# Fitting a Helical Minibinder to a DUF507 Protein

At the edge of this binding site, a single lysine forms salt bridges with both an aspartate and a glutamate of the binder. It belongs to our target, a bacterial DUF507 domain-containing protein, and it borders a largely hydrophobic, helical surface. Every structure and binding outcome here is computed, and none is measured.

Our target: MKIKQDQVEKVCRMALEGLKEKKMIKLKAPERVVFDAMVSTVLKNLDEENQIDQKAHELLEETLSTLPEDVDRQKMYMLIKRKLAKDRGFVL

Our starting minibinder, 86 residues long: NEEEEEEFFEEVFEILKKEGLINEEQKKDLKEILERMINYLKKEIEKEARKSGKKESALEIKQSSMRTLFSRLFLVIIKILILLLN

In silico complex, binder last:
């Protein structure tokens, strides 16, 4: 399932409202600004992982013709993805 | 698997408690908030599956998508708590 922006917004609203209801946070900025920052953070994280996935797939395709046929393609993909994430400082 | 994921989140909450960032009541409240968010996403995945008419496909997508999204939402919540509570 590809998560949609309105689903991200709903979940971020639920988190913000829950934290407020439980009195775990005190907002020092307008609520809209905090909410937008939450949504932006989640969307940015999801987008960066998608970019890493896409690049890992491209690199795997480029190297498949040079690899022995007995190489575990899924394991190779995960190693490439881990390397790309590490290069970007992205936590998988 | 779901049991390993739940143990991981419990361990993270215990570390936050031991570091003094949250207390036991706040840990309980965070778990409650997180469970509500997960339940919403499960319902959205099921709704999408019914709309597409592919229930077998939806089950596989649901498991993969939930782990990814859960990890991301959990990290966002923790980051927000660290920034706002401090």
């Amino acid at each position: 399932m590809k998560i949609k922006q309105d689903q991200v917004e709903k979940v971020c609203r639920m988190a913000l409202e829950g934290l407020k209801e439980k009195k775990m946070i005190k907002l020092k900025a307008p609520e809209r600004v905090v909410f937008d920052a939450m949504v932006s953070t989640v969307l940015k994280n999801l987008d960066e992982e998608n970019q890493i996935d896409q690049k890992a797939h491209e690199l795997l395709e480029e190297t498949l013709s040079t690899l022995p046929e007995d190489v575990d393609r899924q394991k190779m993909y995960m190693l490439i993805k881990r390397k790309l994430a590490k290069d970007r400082g992205f936590v998988l | 698997n779901e049991e390993e994921e739940e143990e991981f989140f419990e361990e993270v909450f215990e570390i936050l408690k031991k570091e003094g960032l949250i207390n036991e009541e706040q840990k309980k409240d965070l778990k409650e908030i997180l469970e509500r968010m997960i339940n919403y996403l499960k319902k959205e995945i099921e709704k999408e599956a019914r709309k597409s008419g592919k229930k077998e496909s939806a089950l596989e997508i649901k498991q993969s998508s939930m782990r990814t999204l859960f990890s991301r939402l959990f990290l966002v919540i923790i980051k927000i708590l660290i920034l706002l509570l401090n």

That lysine is target K22. The binder's second helix runs past it and along target M14, V11 and Q7, while its third helix lies against target M38, V42 and L46. We compare each candidate with the incumbent, the best design so far.

## 1. E44S

We begin in the second helix with E44S, which is predicted to be harmless. Glutamate hydrogen-bonds to target Q7, and the shorter, neutral serine does too, so that contact apparently needs neither length nor charge. A tie leaves the incumbent in place.

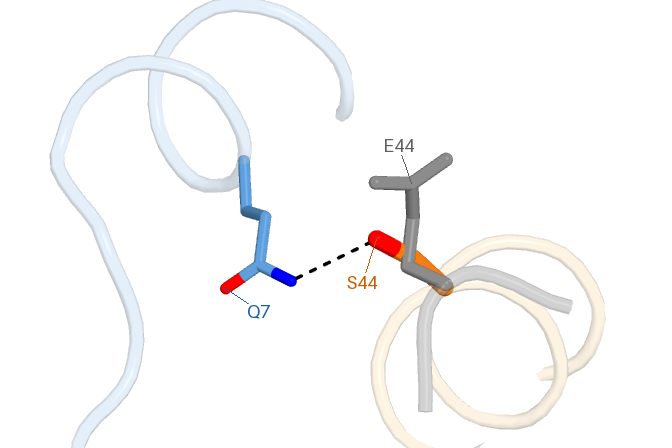
E44S beside target Q7, with the old side chain gray, the new one orange and target residues blue. Dashes in these pictures mark polar contacts in a single prediction; the text follows the consensus of the predictions, so the two can differ.

## 2. Y40W

With Y40W, predicted affinity decreases. Tyrosine lies against target K10, V11 and M14. Tryptophan keeps those neighbors and adds Q7, and binder M37 now reaches target M14, but binder E44 loses its hydrogen bond to Q7. The larger ring may disturb a polar contact worth more than the added packing.

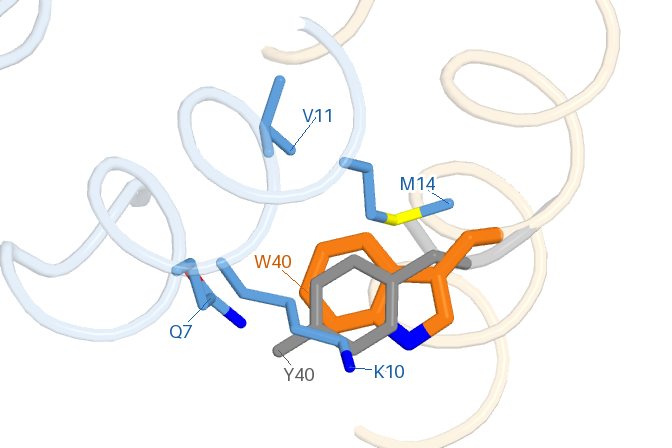
Y40W among target Q7, K10, V11 and M14.

## 3. R36Y

One turn back along the helix, R36Y is inferior by the score. Arginine's salt bridge with target E21 gives way to tyrosine resting on target M14. The cost could come from the missing charge pair or from fitting a rigid ring here; this candidate cannot separate the two.

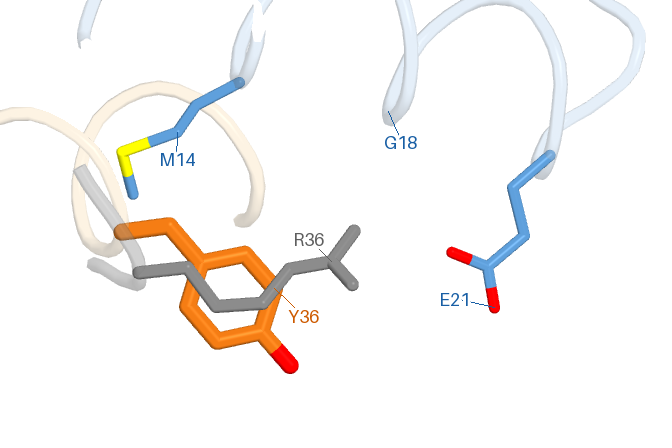
R36Y with target M14, G18 and E21.

## 4. E44M

The E44M candidate is expected to be a much weaker binder. Methionine is a poor substitute for glutamate as a hydrogen-bonding partner of target Q7, which may matter. No reliable bound arrangement emerges, however, so we cannot inspect its contacts.

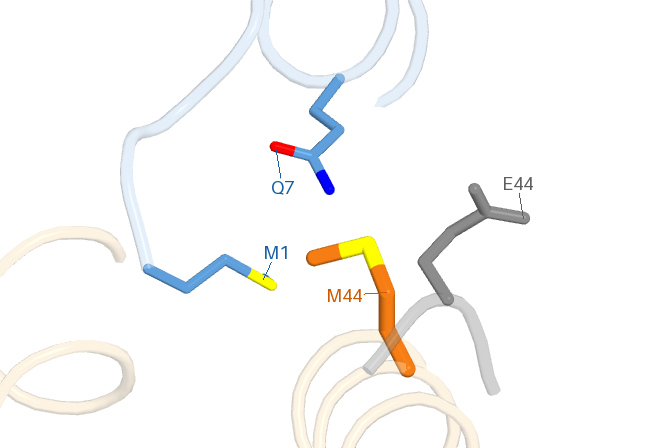
E44M with target M1 and Q7.

## 5. R36G

R36G leaves predicted affinity about level, and the incumbent stays. Glycine gives up the salt bridge with target E21 and only grazes target M14. The bridge therefore looks dispensable, suggesting that tyrosine's trouble at this position is the ring itself.

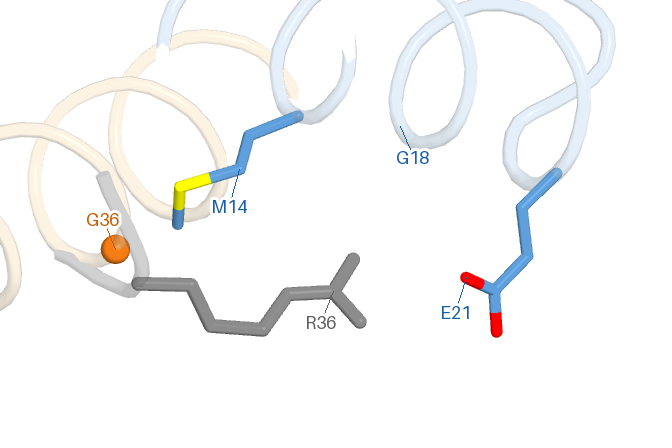
R36G with target M14, G18 and E21.

## 6. R72N

In the third helix, R72N is predicted to be harmful. Arginine hydrogen-bonds to target N45, pairs with E49, and leans against N45, L46 and F90. Asparagine merely brushes E49. It is probably too short for a spot where arginine uses both its long stem and its charged tip.

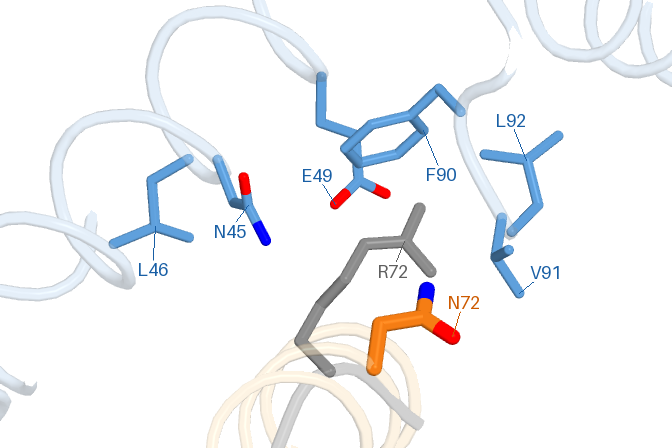
R72N with target N45, L46, E49, F90, V91 and L92.

## 7. L85R

Near the binder's C terminus, L85R makes little difference to the score and is not kept. Leucine has no consistent partner, and arginine only skims target M24, I25 and K26.

The binder does shift. Its E4 and E5 form salt bridges with target K86 and K83, although E5 also nears the like-charged target D87. Meanwhile, binder R72 loses its bridge to target E49, and binder V76 leaves target V42. These gains and losses may cancel.

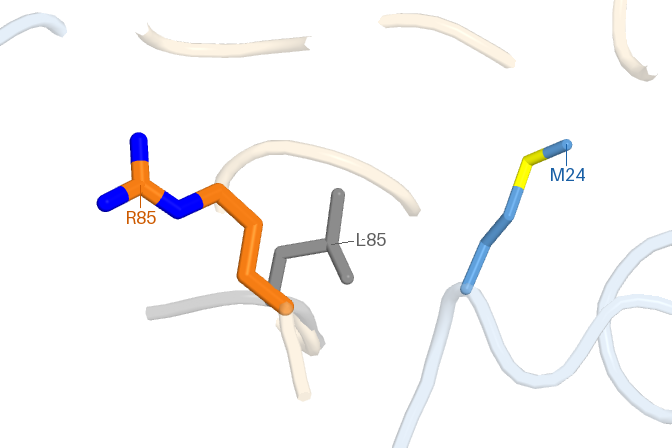
L85R near target M24, with the old binder overlaid on the new pose.

## 8. E44K

Predicted affinity decreases sharply with E44K. The glutamate that bonds to target Q7 becomes a long, positive side chain, and the binder cannot be placed with confidence. Repulsion from nearby target K4 and K10 is one possible cause.

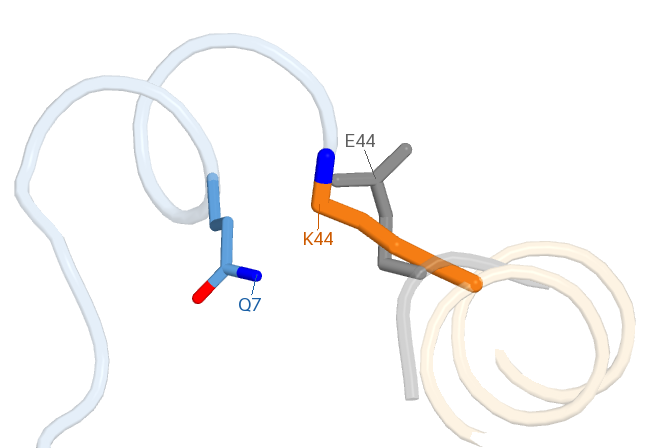
E44K beside target Q7.

## 9. Y40D

Y40D is far inferior by the score. Tyrosine covers target K10, V11 and M14, whereas the aspartate variant yields no dependable complex. A small, charged group presumably cannot replace a ring on that mostly nonpolar patch. Tyrosine thus fares better than either substitute.

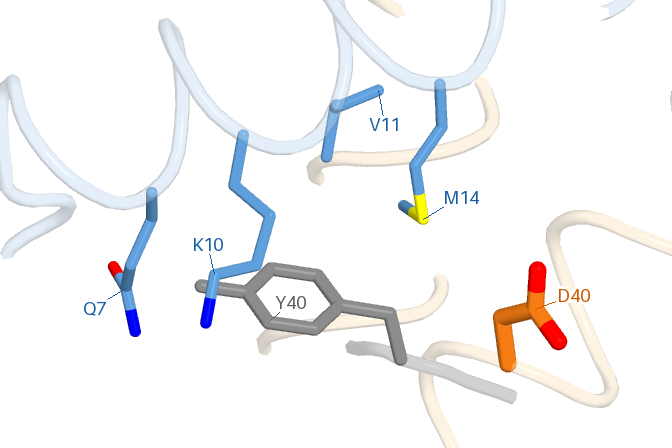
Y40D among target Q7, K10, V11 and M14.

## 10. L41K

Next door, L41K is predicted to be very harmful. Leucine sits against target V11; with lysine, the binding geometry becomes uncertain. The likely problem is the cost of stripping water from a charge to put it against a hydrophobic surface.

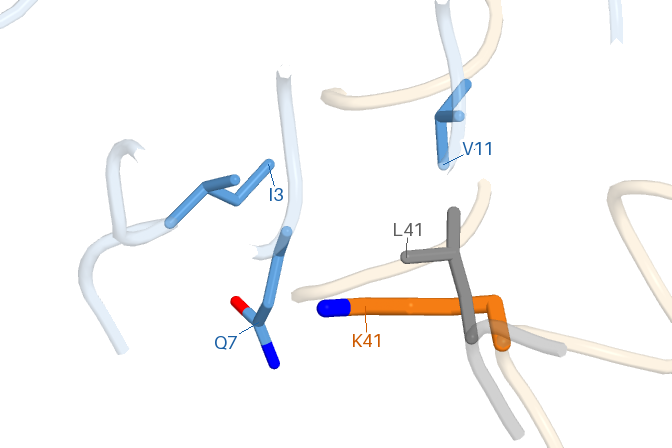
L41K with target I3, Q7 and V11.

## 11. D29M

With D29M, we expect a weaker binder. Aspartate both touches target K22 and pairs with its charge. Neutral methionine cannot make that salt bridge, a plausible explanation, though we have no trustworthy structure to check it against.

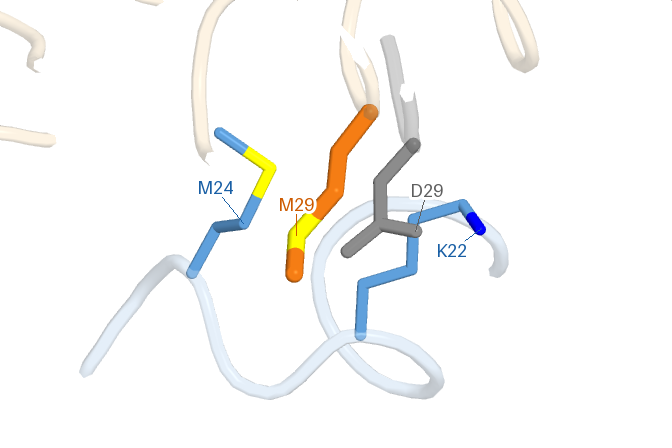
D29M with target K22 and M24.

## 12. E32A

E32A brings a large decrease in predicted affinity. Glutamate supplies the other salt bridge to target K22, and the alanine variant finds no convincing placement. Together with D29M, this suggests that neither acid can cover for the other.

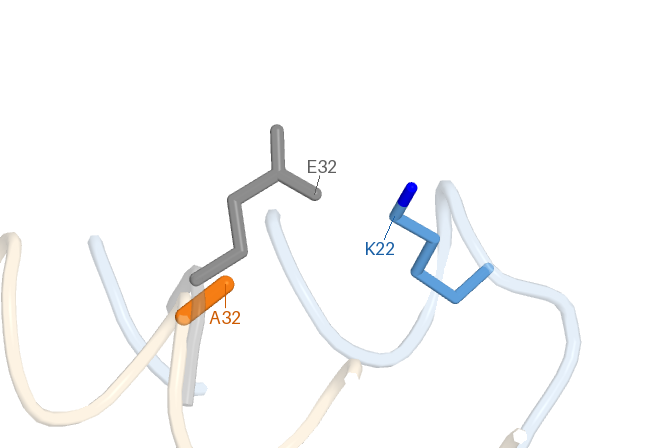
E32A beside target K22.

## 13. E44Q

E44Q is expected to bind much more weakly. Glutamine is about the size of glutamate and could in principle keep the hydrogen bond to target Q7, yet the complex is poorly defined. Lost charge alone cannot be the reason, since serine is tolerated. The contacts leave this result unexplained.

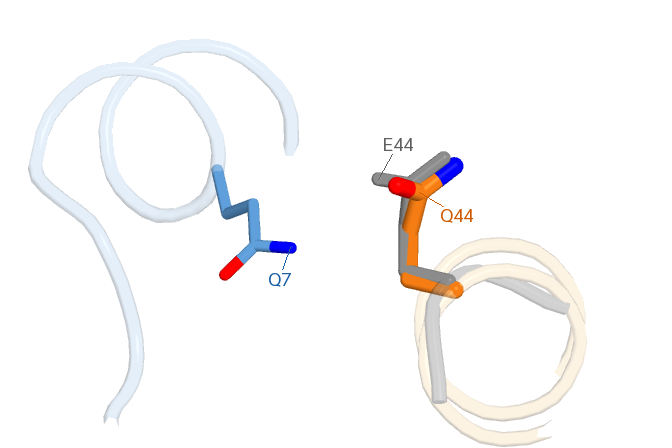
E44Q beside target Q7, with the variant overlaid on the earlier design's pose.

## 14. L84F

At the end of the third helix, L84F increases predicted affinity. Leucine contacts I25 in a target loop, while phenylalanine settles against V34 in a target helix. The larger, flat side chain plausibly reaches hydrophobic surface that leucine misses. This candidate becomes the incumbent, and we carry F84 forward.

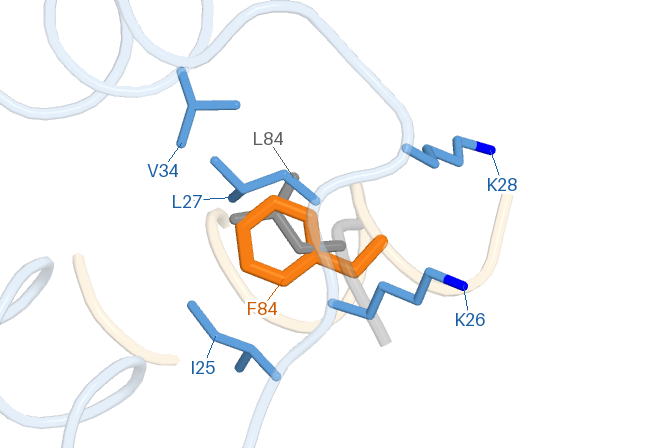
L84F with target I25, K26, L27, K28 and V34, the old binder overlaid on the new pose.

## 15. S65E

Added to that design, S65E is superior by the score. Serine, early in the third helix, has only a glancing contact with target M1, and glutamate has no lasting partner.

The differences lie elsewhere. Binder F8, Y40 and M66 gain contacts with target V91, Q7 and M1, respectively. Binder E48 leaves target M1, and binder N86 loses a backbone hydrogen bond to target K28. The benefit may be indirect, since glutamate's own contacts do not explain it. The new incumbent carries both E65 and F84.

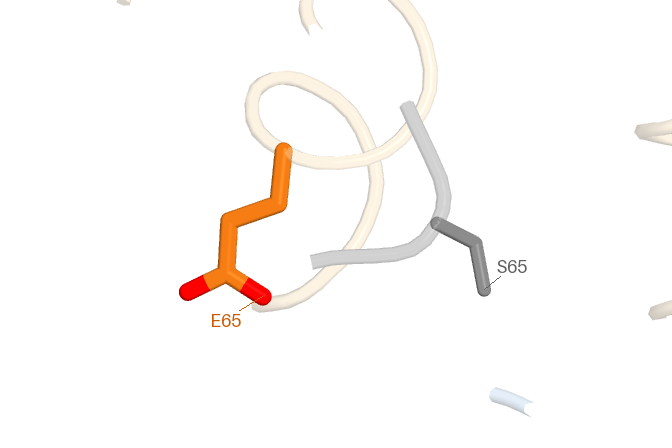
S65E with the old binder overlaid on the new pose and no target residue close enough to draw.

## 16. K62F

K62F, made on that incumbent, is predicted to be strongly harmful. Lysine hardly reaches target M1, whereas phenylalanine presses against it, and the binder moves. Binder E48 and L73 gain contacts with target M1 and V11, but binder F8, I22 and Y40 lose theirs with target V91, M24 and Q7. The local gain seems to come at the expense of the wider fit, and the substitution is dropped.

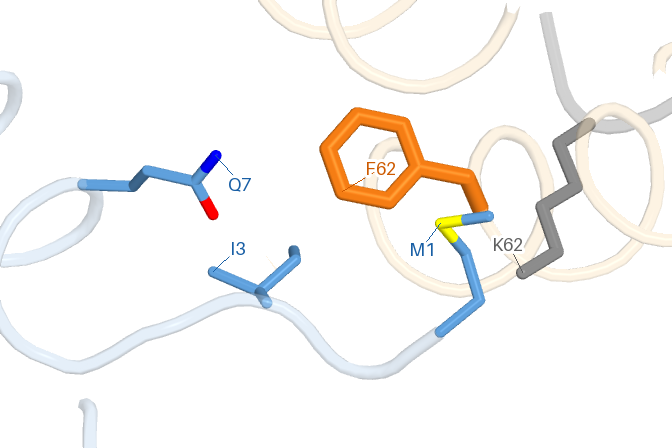
K62F with target M1, I3 and Q7, the old binder overlaid on the new pose.

## What this target wants

The best design combines L84F and S65E, and is expected to be a much stronger binder than the starting one, with a confidently modelled interface.

Its sequence: NEEEEEEFFEEVFEILKKEGLINEEQKKDLKEILERMINYLKKEIEKEARKSGKKESALEIKQSEMRTLFSRLFLVIIKILILFLN

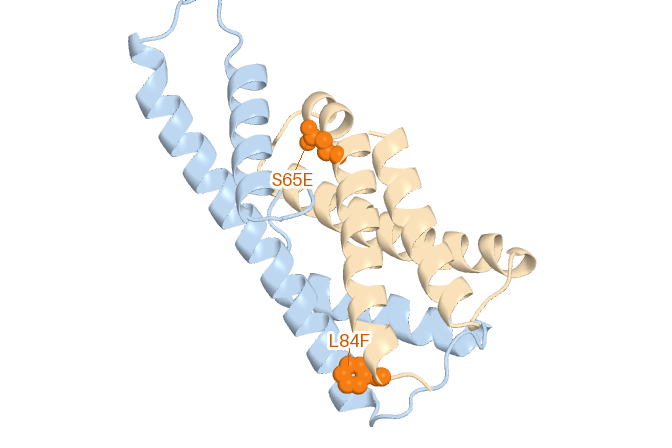
The final complex, with the target pale blue, the binder pale orange and the substituted side chains E65 and F84 as orange spheres.

Along the binder's second helix, the predictions favor nonpolar packing flanked by polar contacts. That means acids at 29 and 32 for target K22, tyrosine at 40 and leucine at 41 over target V11, and glutamate or serine at 44 for target Q7. Position 36 can do without its salt bridge.

Along the third helix, they favor arginine at 72 for target N45 and E49, glutamate at 65 despite its lack of a partner, and phenylalanine at 84. In the final complex, that ring lies against target A29, V34 and A37, while the residue's backbone bonds to that of target K28. Binder I33, M37, L73, V76, I77 and I80 add hydrophobic contacts, though no substitution tests them.

The predictions disfavor charges at 40 or 41, removing either acid beside target K22, shortening 72 to asparagine, and methionine, lysine or glutamine at 44. They also favor judging each added ring by the whole interface: tyrosine at 36, tryptophan at 40 and phenylalanine at 62 all make new contacts, yet each lowers predicted affinity.